The binder covers a patch of cytidine deaminase from Parabasalia where loops and helices present aromatic and aliphatic side chains, exposed backbone and a few charges. It is a 66-residue minibinder that meets this surface with four strands and nearby loops. All structures and binding effects described here are computed, and none has been checked by experiment.

Target sequence: MAYHTSDEDIKRLFEVASAKKVNSYSPYSHFRVSAALLCRDGSIINGVNVENCSYPNGCCAERSAIYSAISQGYKDFVAILITSDMKDDFIYPCGMCRQVIAEWGNLEVISTKADGKEIKRYHISDLLPEASTPADLTK

Starting binder: GKKYLMLSDLKEYEGRRLVDYVFFQSKNRIYADLYYVNEKGEPVGILSVLIDEKGRVLTEMESSHI

Modelled complex:
Amino acid sequence: MAYHTSDEDIKRLFEVASAKKVNSYSPYSHFRVSAALLCRDGSIINGVNVENCSYPNGCCAERSAIYSAISQGYKDFVAILITSDMKDDFIYPCGMCRQVIAEWGNLEVISTKADGKEIKRYHISDLLPEASTPADLTK
Amino acid sequence: GKKYLMLSDLKEYEGRRLVDYVFFQSKNRIYADLYYVNEKGEPVGILSVLIDEKGRVLTEMESSHI
């Protein structure tokens, strides 16, 4: 059964992500992205994009949130919300981020416009069908 | 028997210039994240694509931003 994030939790996730967007390091694109990762126990961990002058070495907000959460000992992720400076369209995770999210289960992925009023909802399986999983390594 | 969009055709995309890329394999599929800059050399987006072993673009995933 795929996880479904409550309206209350979507609001909490957006408030965290939006408040932390100022911490983005985006001197090259000037485009801020912020993510909020929801654990099953209700904990929320934020990440922001951290650009690098060698662009593939940068870290998307989604990966920042997941890596930070693991480093801090959080587990059991169920949803991730992504917001940005984009007012008129939605952003989506890049391919690397889709696989990094998929490692942890069929998380709900929620994309918002900058003001948080319009959202789109997916599960990671919608965005990267048949992604590699830890079970694939034991086959 | 028509034209295929090839990965090599994506060196320029909607007025943007490809400057770097990352390939990764997920299960039996090959993906590429393609990094673009504008005329000023500023990063402006990532195009994520599914490709086959010959470099044919099978699907463009929805656009990402850095």

Each trial mutates the incumbent, the best design up to that point, and is judged against it.

What does His65Arg do on the binder's fourth strand? It is expected to help, and the mutant becomes the incumbent. Histidine and arginine both rest against target Phe31, while the backbone of binder Gly41 loses a hydrogen bond to target Tyr55. These contacts do not explain the gain.

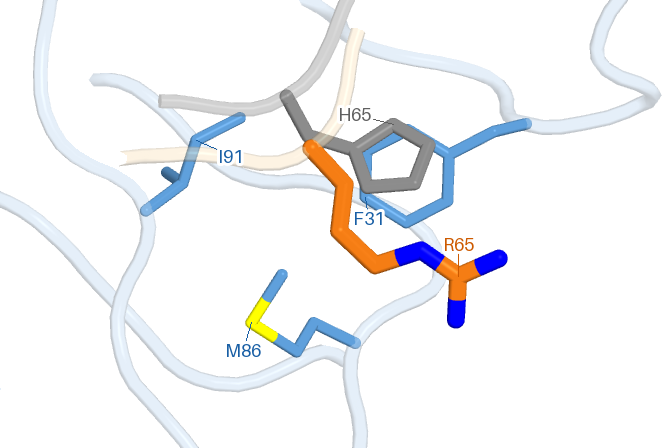
His65Arg, with the old side chain in gray, the new one in orange, and target Phe31, Met86 and Ile91 in blue. Only one of the repeated predictions is pictured each time, with dashes for its possible hydrogen bonds; the text counts only contacts that most of the models share.

How does Asp33Val fare on the second strand? Predicted binding is reduced, so aspartate stays. Asp33 lies against target Cys94 and Gly95 and hydrogen-bonds to the backbone of Gly95 and Met96, whereas valine only touches Met96. Despite new polar contacts elsewhere, the likely cost is leaving that backbone without its partner.

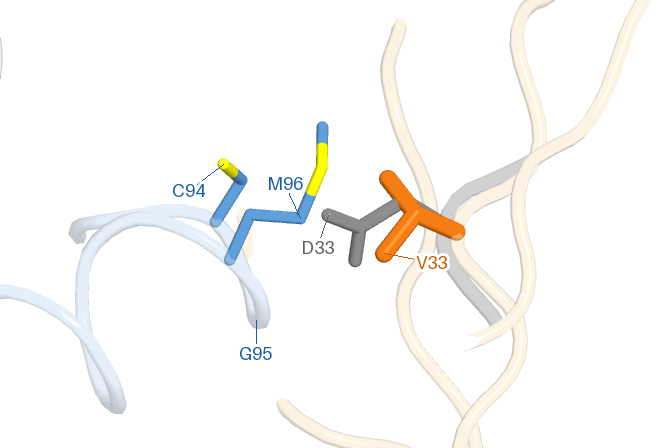
Asp33Val beside target Cys94, Gly95 and Met96.

What follows from Lys27Arg, in the loop after the first strand? The mutant comes out ahead in the prediction and is carried forward. Both residues form a salt bridge with target Asp136 and bond through their backbone to target Ser132. Arginine adds hydrogen bonds to the backbone of target Glu130 and Ala131. These may contribute, as may bonds gained from binder Arg29 and Gly41 to target Pro129 and Tyr55, respectively.

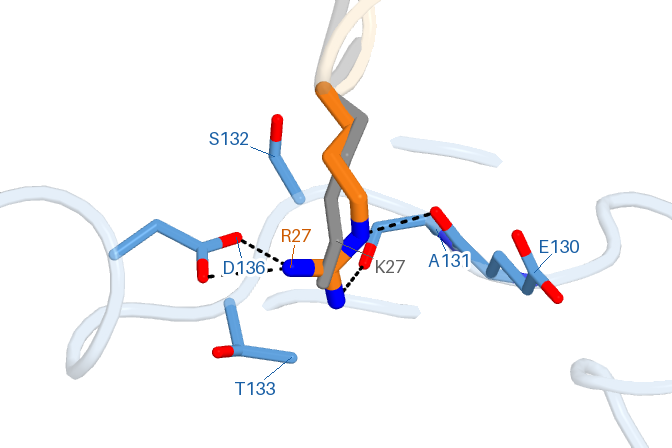
Lys27Arg with target Glu130, Ala131, Ser132, Thr133 and Asp136.

What happens when the loop mutations Ser8Asp and Glu53Lys are made together? The design is far less likely to bind, by the model, and is dropped. Neither position holds a lasting contact with the target before or after, so the interface offers no explanation, and neither mutation can be singled out.

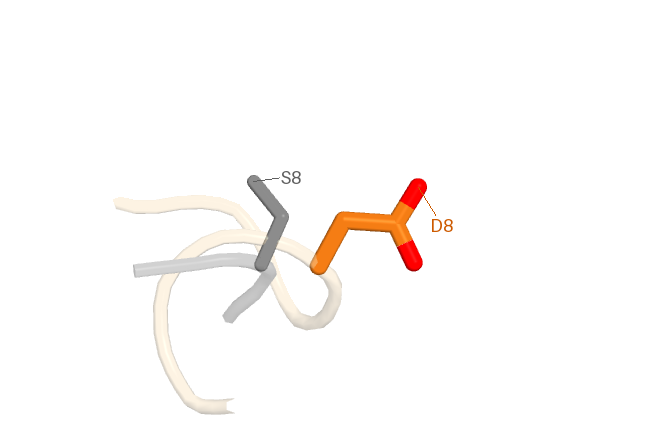
Ser8Asp, with no target residue near enough to be drawn.

How does the binder respond to Glu14Lys in a loop plus Ser64Phe on the fourth strand? The pair is expected to hurt, and the incumbent stands. Position 14 does not engage the target in either form. Phe64 keeps serine's contact with target Ile91 but lacks its hydrogen bond to the backbone of target Tyr92. That loss may matter, though the charge reversal at 14 could also be responsible.

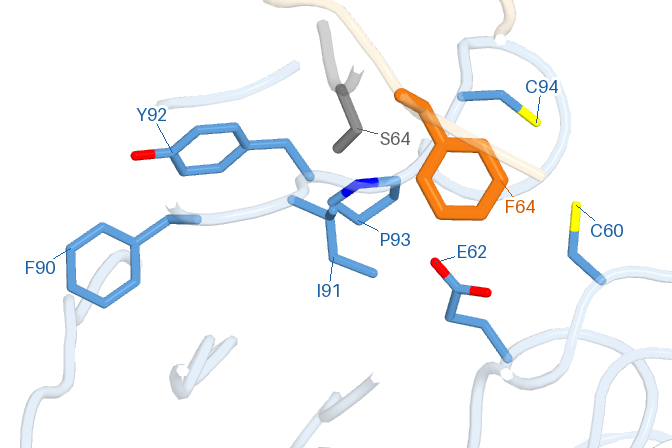
Ser64Phe among target residues including Phe90, Ile91, Tyr92 and Cys94.

What if Ser64Phe comes with Met61Tyr, on the same strand? Predicted binding is sharply reduced, and neither is kept. Tyrosine leans on target Arg98 just as methionine does, and position 64 again gives up its bond to target Tyr92. The stiffer, bulkier residue at 61 may fit poorly, but the contacts do not account for so large a drop.

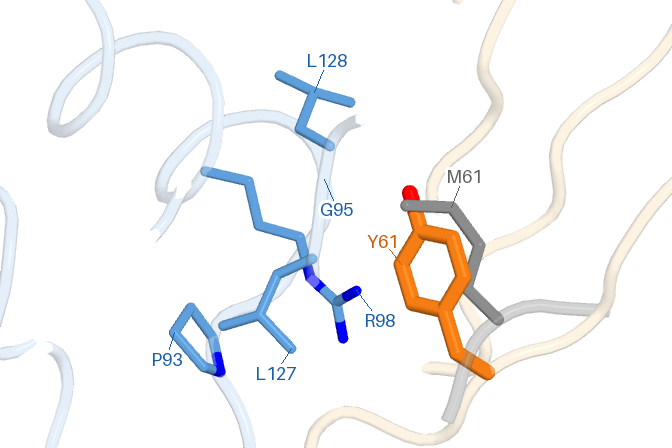
Met61Tyr near target Pro93, Gly95, Arg98, Leu127 and Leu128.

Where do Ser48Phe on the third strand and Glu60Ile on the fourth leave the design? It is more likely to bind, by the model, and both mutations enter the incumbent. Ser48 hydrogen-bonds to the backbone of target Gly95, while phenylalanine spans target Gly95, Arg98 and Leu128. Binder Met61 loses touch with Arg98. Covering nonpolar surface with a ring plausibly outweighs these losses, although Glu60Ile, with no stable target contact before or after, may share the credit.

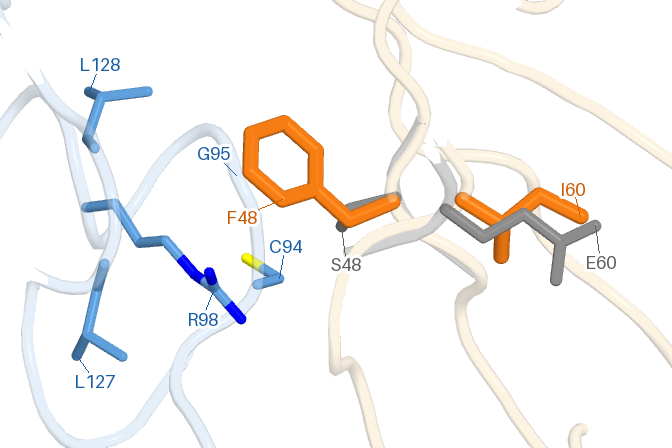
Ser48Phe and Glu60Ile, with target Cys94, Gly95, Arg98, Leu127 and Leu128.

What is the effect of Arg29Tyr on the second strand combined with Phe48Thr? The pair comes out far behind in the prediction and is discarded. Tyr29 touches target Glu130 but loses arginine's salt bridge to it and the hydrogen bond to the backbone of target Pro129. Thr48 bonds to target Gly95 without reaching Arg98 or Leu128. Lost charge pairing and lost nonpolar coverage could both contribute.

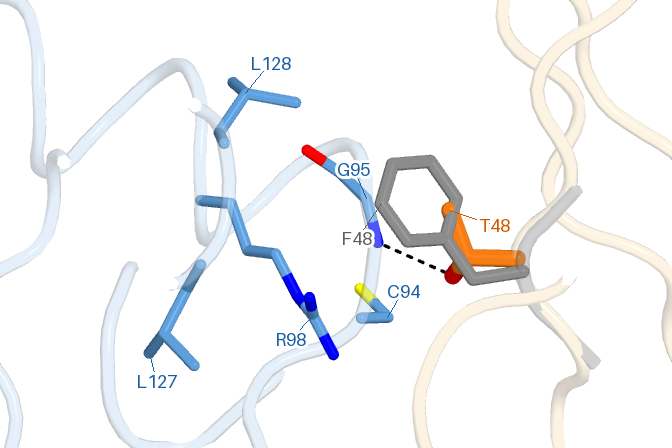
Phe48Thr facing target Cys94, Gly95, Arg98, Leu127 and Leu128.

How does Ser63Ile on the fourth strand compare with the incumbent? It is expected to hurt, so serine remains. Neither residue contacts the target consistently here, and neighboring binder Ser64 even gains a hydrogen bond to the backbone of target Cys94. The contacts leave this result unexplained.

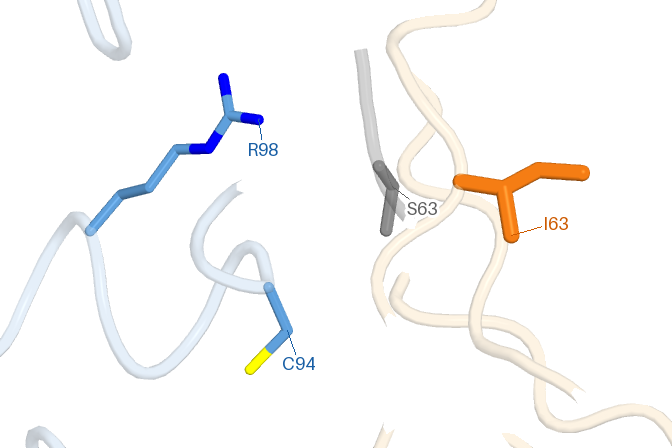
Ser63Ile with target Cys94 and Arg98.

What comes of Pro43Asp, in the loop before the third strand? The mutant is less likely to bind, by the model, and proline is retained. Proline nestles against target Tyr28, Ser29 and Tyr55, whereas aspartate makes only a backbone-to-backbone hydrogen bond with Tyr28. Binder Val44 picks up contacts with Ser29 and Tyr55, but these apparently cannot replace a compact ring that both fills the site and restrains the loop.

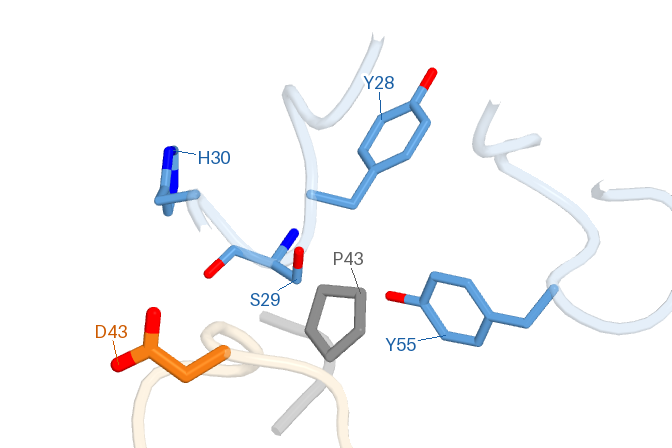
Pro43Asp beside target Tyr28, Ser29, His30 and Tyr55.

What do Val22Ile on the first strand and Glu42Ser in a loop do together? Predicted binding is essentially unchanged, and the incumbent stays. Isoleucine meets target Pro56 and Met96 as valine does. Glu42 only grazes target Tyr28 and His30, and serine only grazes Tyr28. A conservative swap alongside a peripheral one is consistent with so little effect.

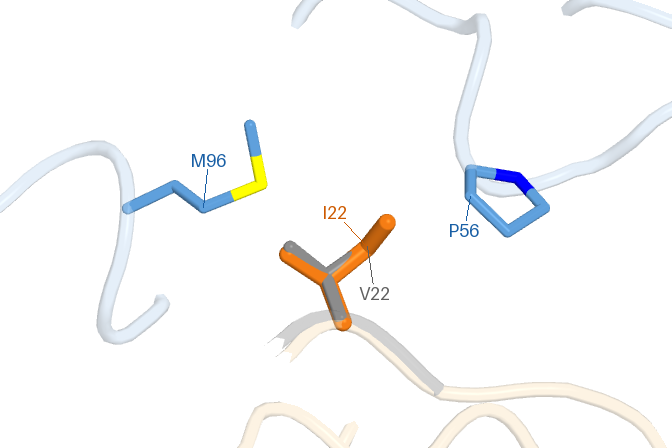
Val22Ile with target Pro56 and Met96.

What does the reversal Arg27Lys do in the present incumbent? It comes out about level in the prediction, so arginine is kept. Lysine gives up the bonds to the backbone of target Glu130 and Ala131 but preserves the Asp136 salt bridge and the Ser132 bond. Arginine's extra bonds therefore seem dispensable here, and its earlier advantage may depend on the rest of the design.

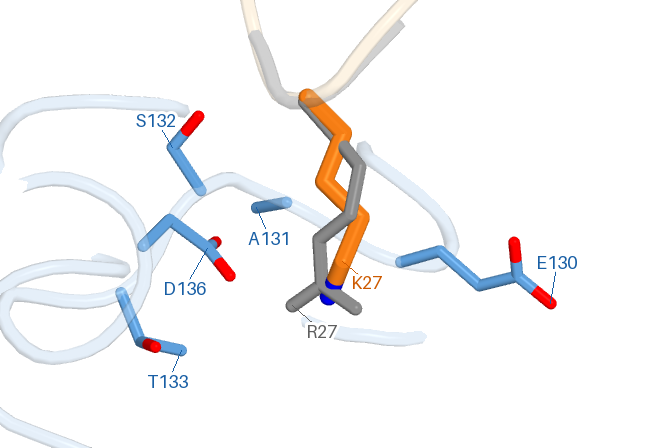
Arg27Lys near target Glu130, Ala131, Ser132, Thr133 and Asp136.

How does Glu62Leu on the binder's fourth strand turn out? It is expected neither to help nor to hurt, and is not adopted. Leucine retains the contact with target Tyr92 and adds one with target Tyr122. The hydrogen bond to target Arg98 comes from the binder's backbone and survives the swap, which may be why the side chain's charge matters little.

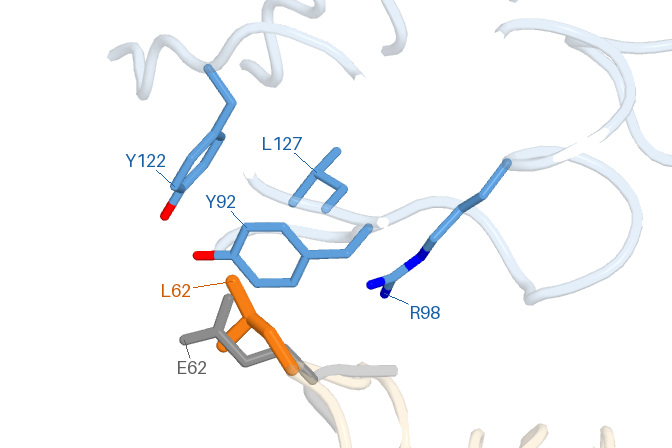
Glu62Leu among target Tyr92, Arg98, Tyr122 and Leu127.

What results from pairing Glu42Lys with Ser64Phe? Predicted binding is improved, and both join the incumbent. Lys42 settles against target Ser29, where glutamate only brushes Tyr28 and His30. Phe64 lies against target Phe31 and Ile91, and binder Ser63 gains hydrogen bonds to the backbone of target Tyr92 and Cys94, though some contacts with target Tyr55 and Glu130 disappear. Unlike in the earlier Ser64Phe trials, the serine being replaced has no bond to Tyr92 to lose. That difference, or the different partner mutation, may explain the new outcome.

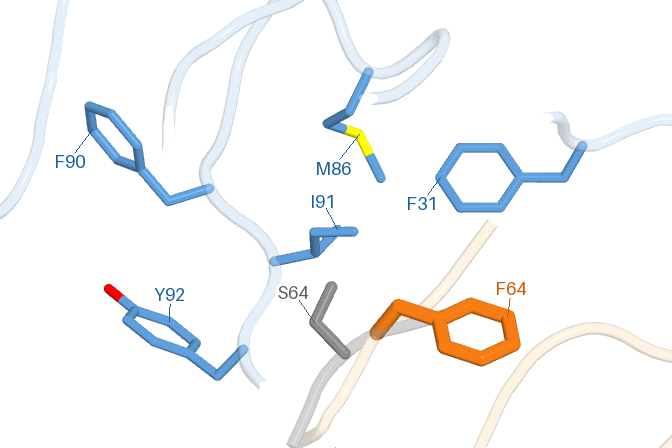
Ser64Phe with target Phe31, Met86, Phe90, Ile91 and Tyr92.

What does Phe24Val do on the first strand? It is expected to hurt badly, and phenylalanine stays. The ring covers target Gly95 and Met96, while valine reaches only Met96. Binder Ser26 also loses its hydrogen bonds to target Gln99 and Ser132, and binder Arg29 its bond to target Pro129. The ring thus appears to support nearby polar contacts as well as making its own.

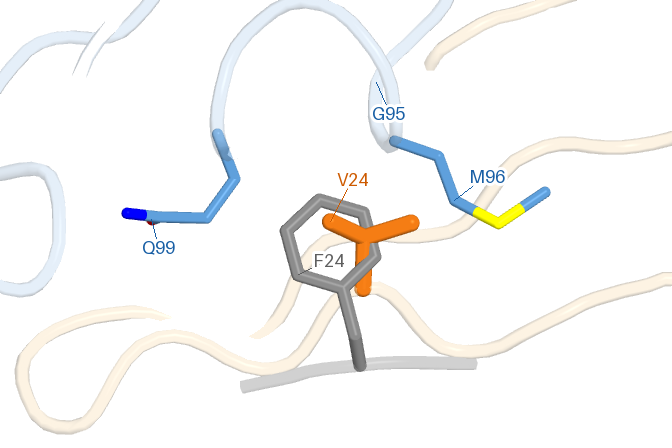
Phe24Val beside target Gly95, Met96 and Gln99.

How does the design fare with Tyr35Asn on the second strand? It is much less likely to bind, by the model, and the mutation is rejected. Tyrosine sits against target Tyr55 and Pro56, but the smaller, polar asparagine holds no lasting contact. Binder Val19 also parts from Tyr55, and binder Val22 from Pro56, suggesting that this hydrophobic cluster depends on the ring.

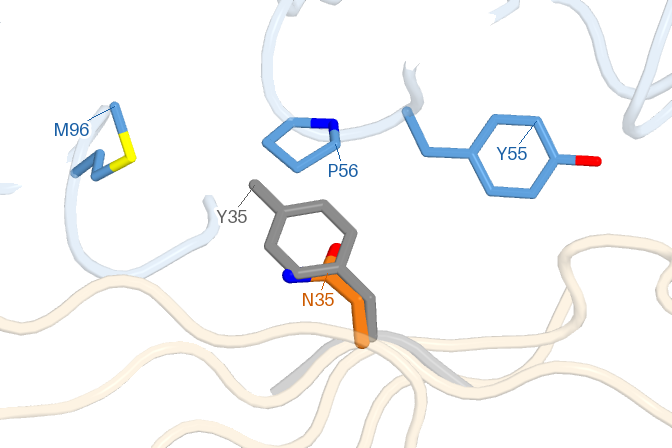
Tyr35Asn with target Tyr55, Pro56 and Met96.

What is the outcome of Arg29Gln? Predicted binding is reduced, and the incumbent holds. Glutamine scarcely reaches target Glu130, losing both the salt bridge and the hydrogen bond to the backbone of target Pro129. Since this mutation is made alone, it supports the inference that arginine's length and charge matter here, in keeping with the trial containing Arg29Tyr.

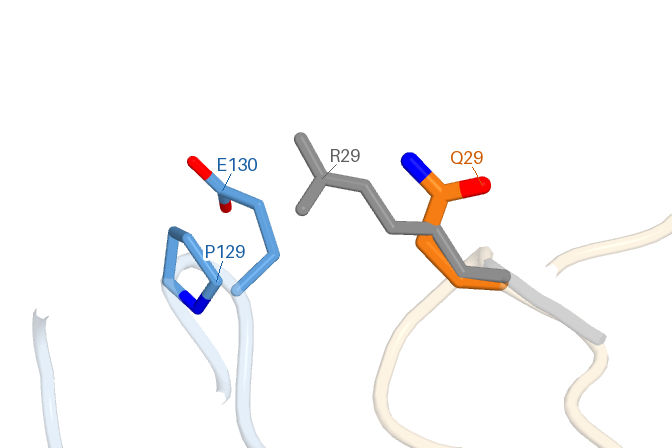
Arg29Gln near target Pro129 and Glu130.

The best design overall carries Lys27Arg, Glu42Lys, Ser48Phe, Glu60Ile, Ser64Phe and His65Arg. It comes out far ahead of the starting binder in the prediction, and its interface is modeled with confidence.

Final binder: GKKYLMLSDLKEYEGRRLVDYVFFQSRNRIYADLYYVNEKGKPVGILFVLIDEKGRVLTIMESFRI

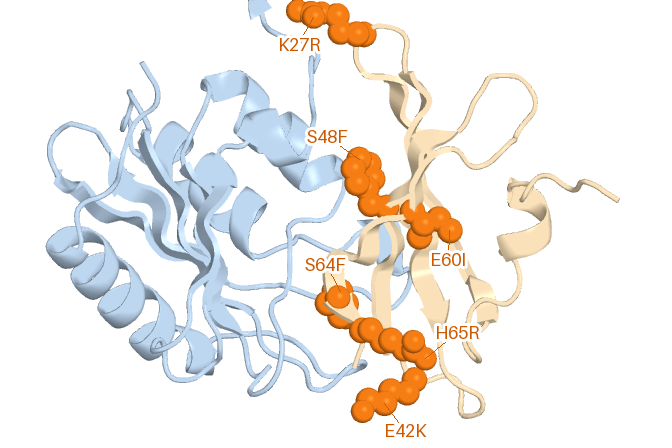
The whole final complex, with the target in pale blue, the binder in pale orange and the side chains that differ from the start as orange spheres.

Against this target, the predictions favor aromatic rings on the binder's strands: Phe24 over target Gly95 and Met96, and Tyr35 against target Tyr55 and Pro56, flanked by aliphatic residues at binder positions 19 and 22. Phe48, reaching target Arg98 and Leu128, and Phe64, beside target Phe31 and Ile91, also belong to the favored design. Each arrives with another mutation, however, and Phe64 appears in losing pairs too.

The favored polar contacts are binder Asp33 to the backbone of target Gly95 and Met96, Arg29 to target Glu130, and arginine or lysine at 27 to target Asp136. The predictions also prefer proline at binder position 43, serine at 63 and arginine at 65, while 62 accepts glutamate or leucine. They argue against shrinking the rings at 24 and 35, putting a nonpolar residue at 33, removing the positive charge at 29, or assuming that loop positions away from the target can be changed freely.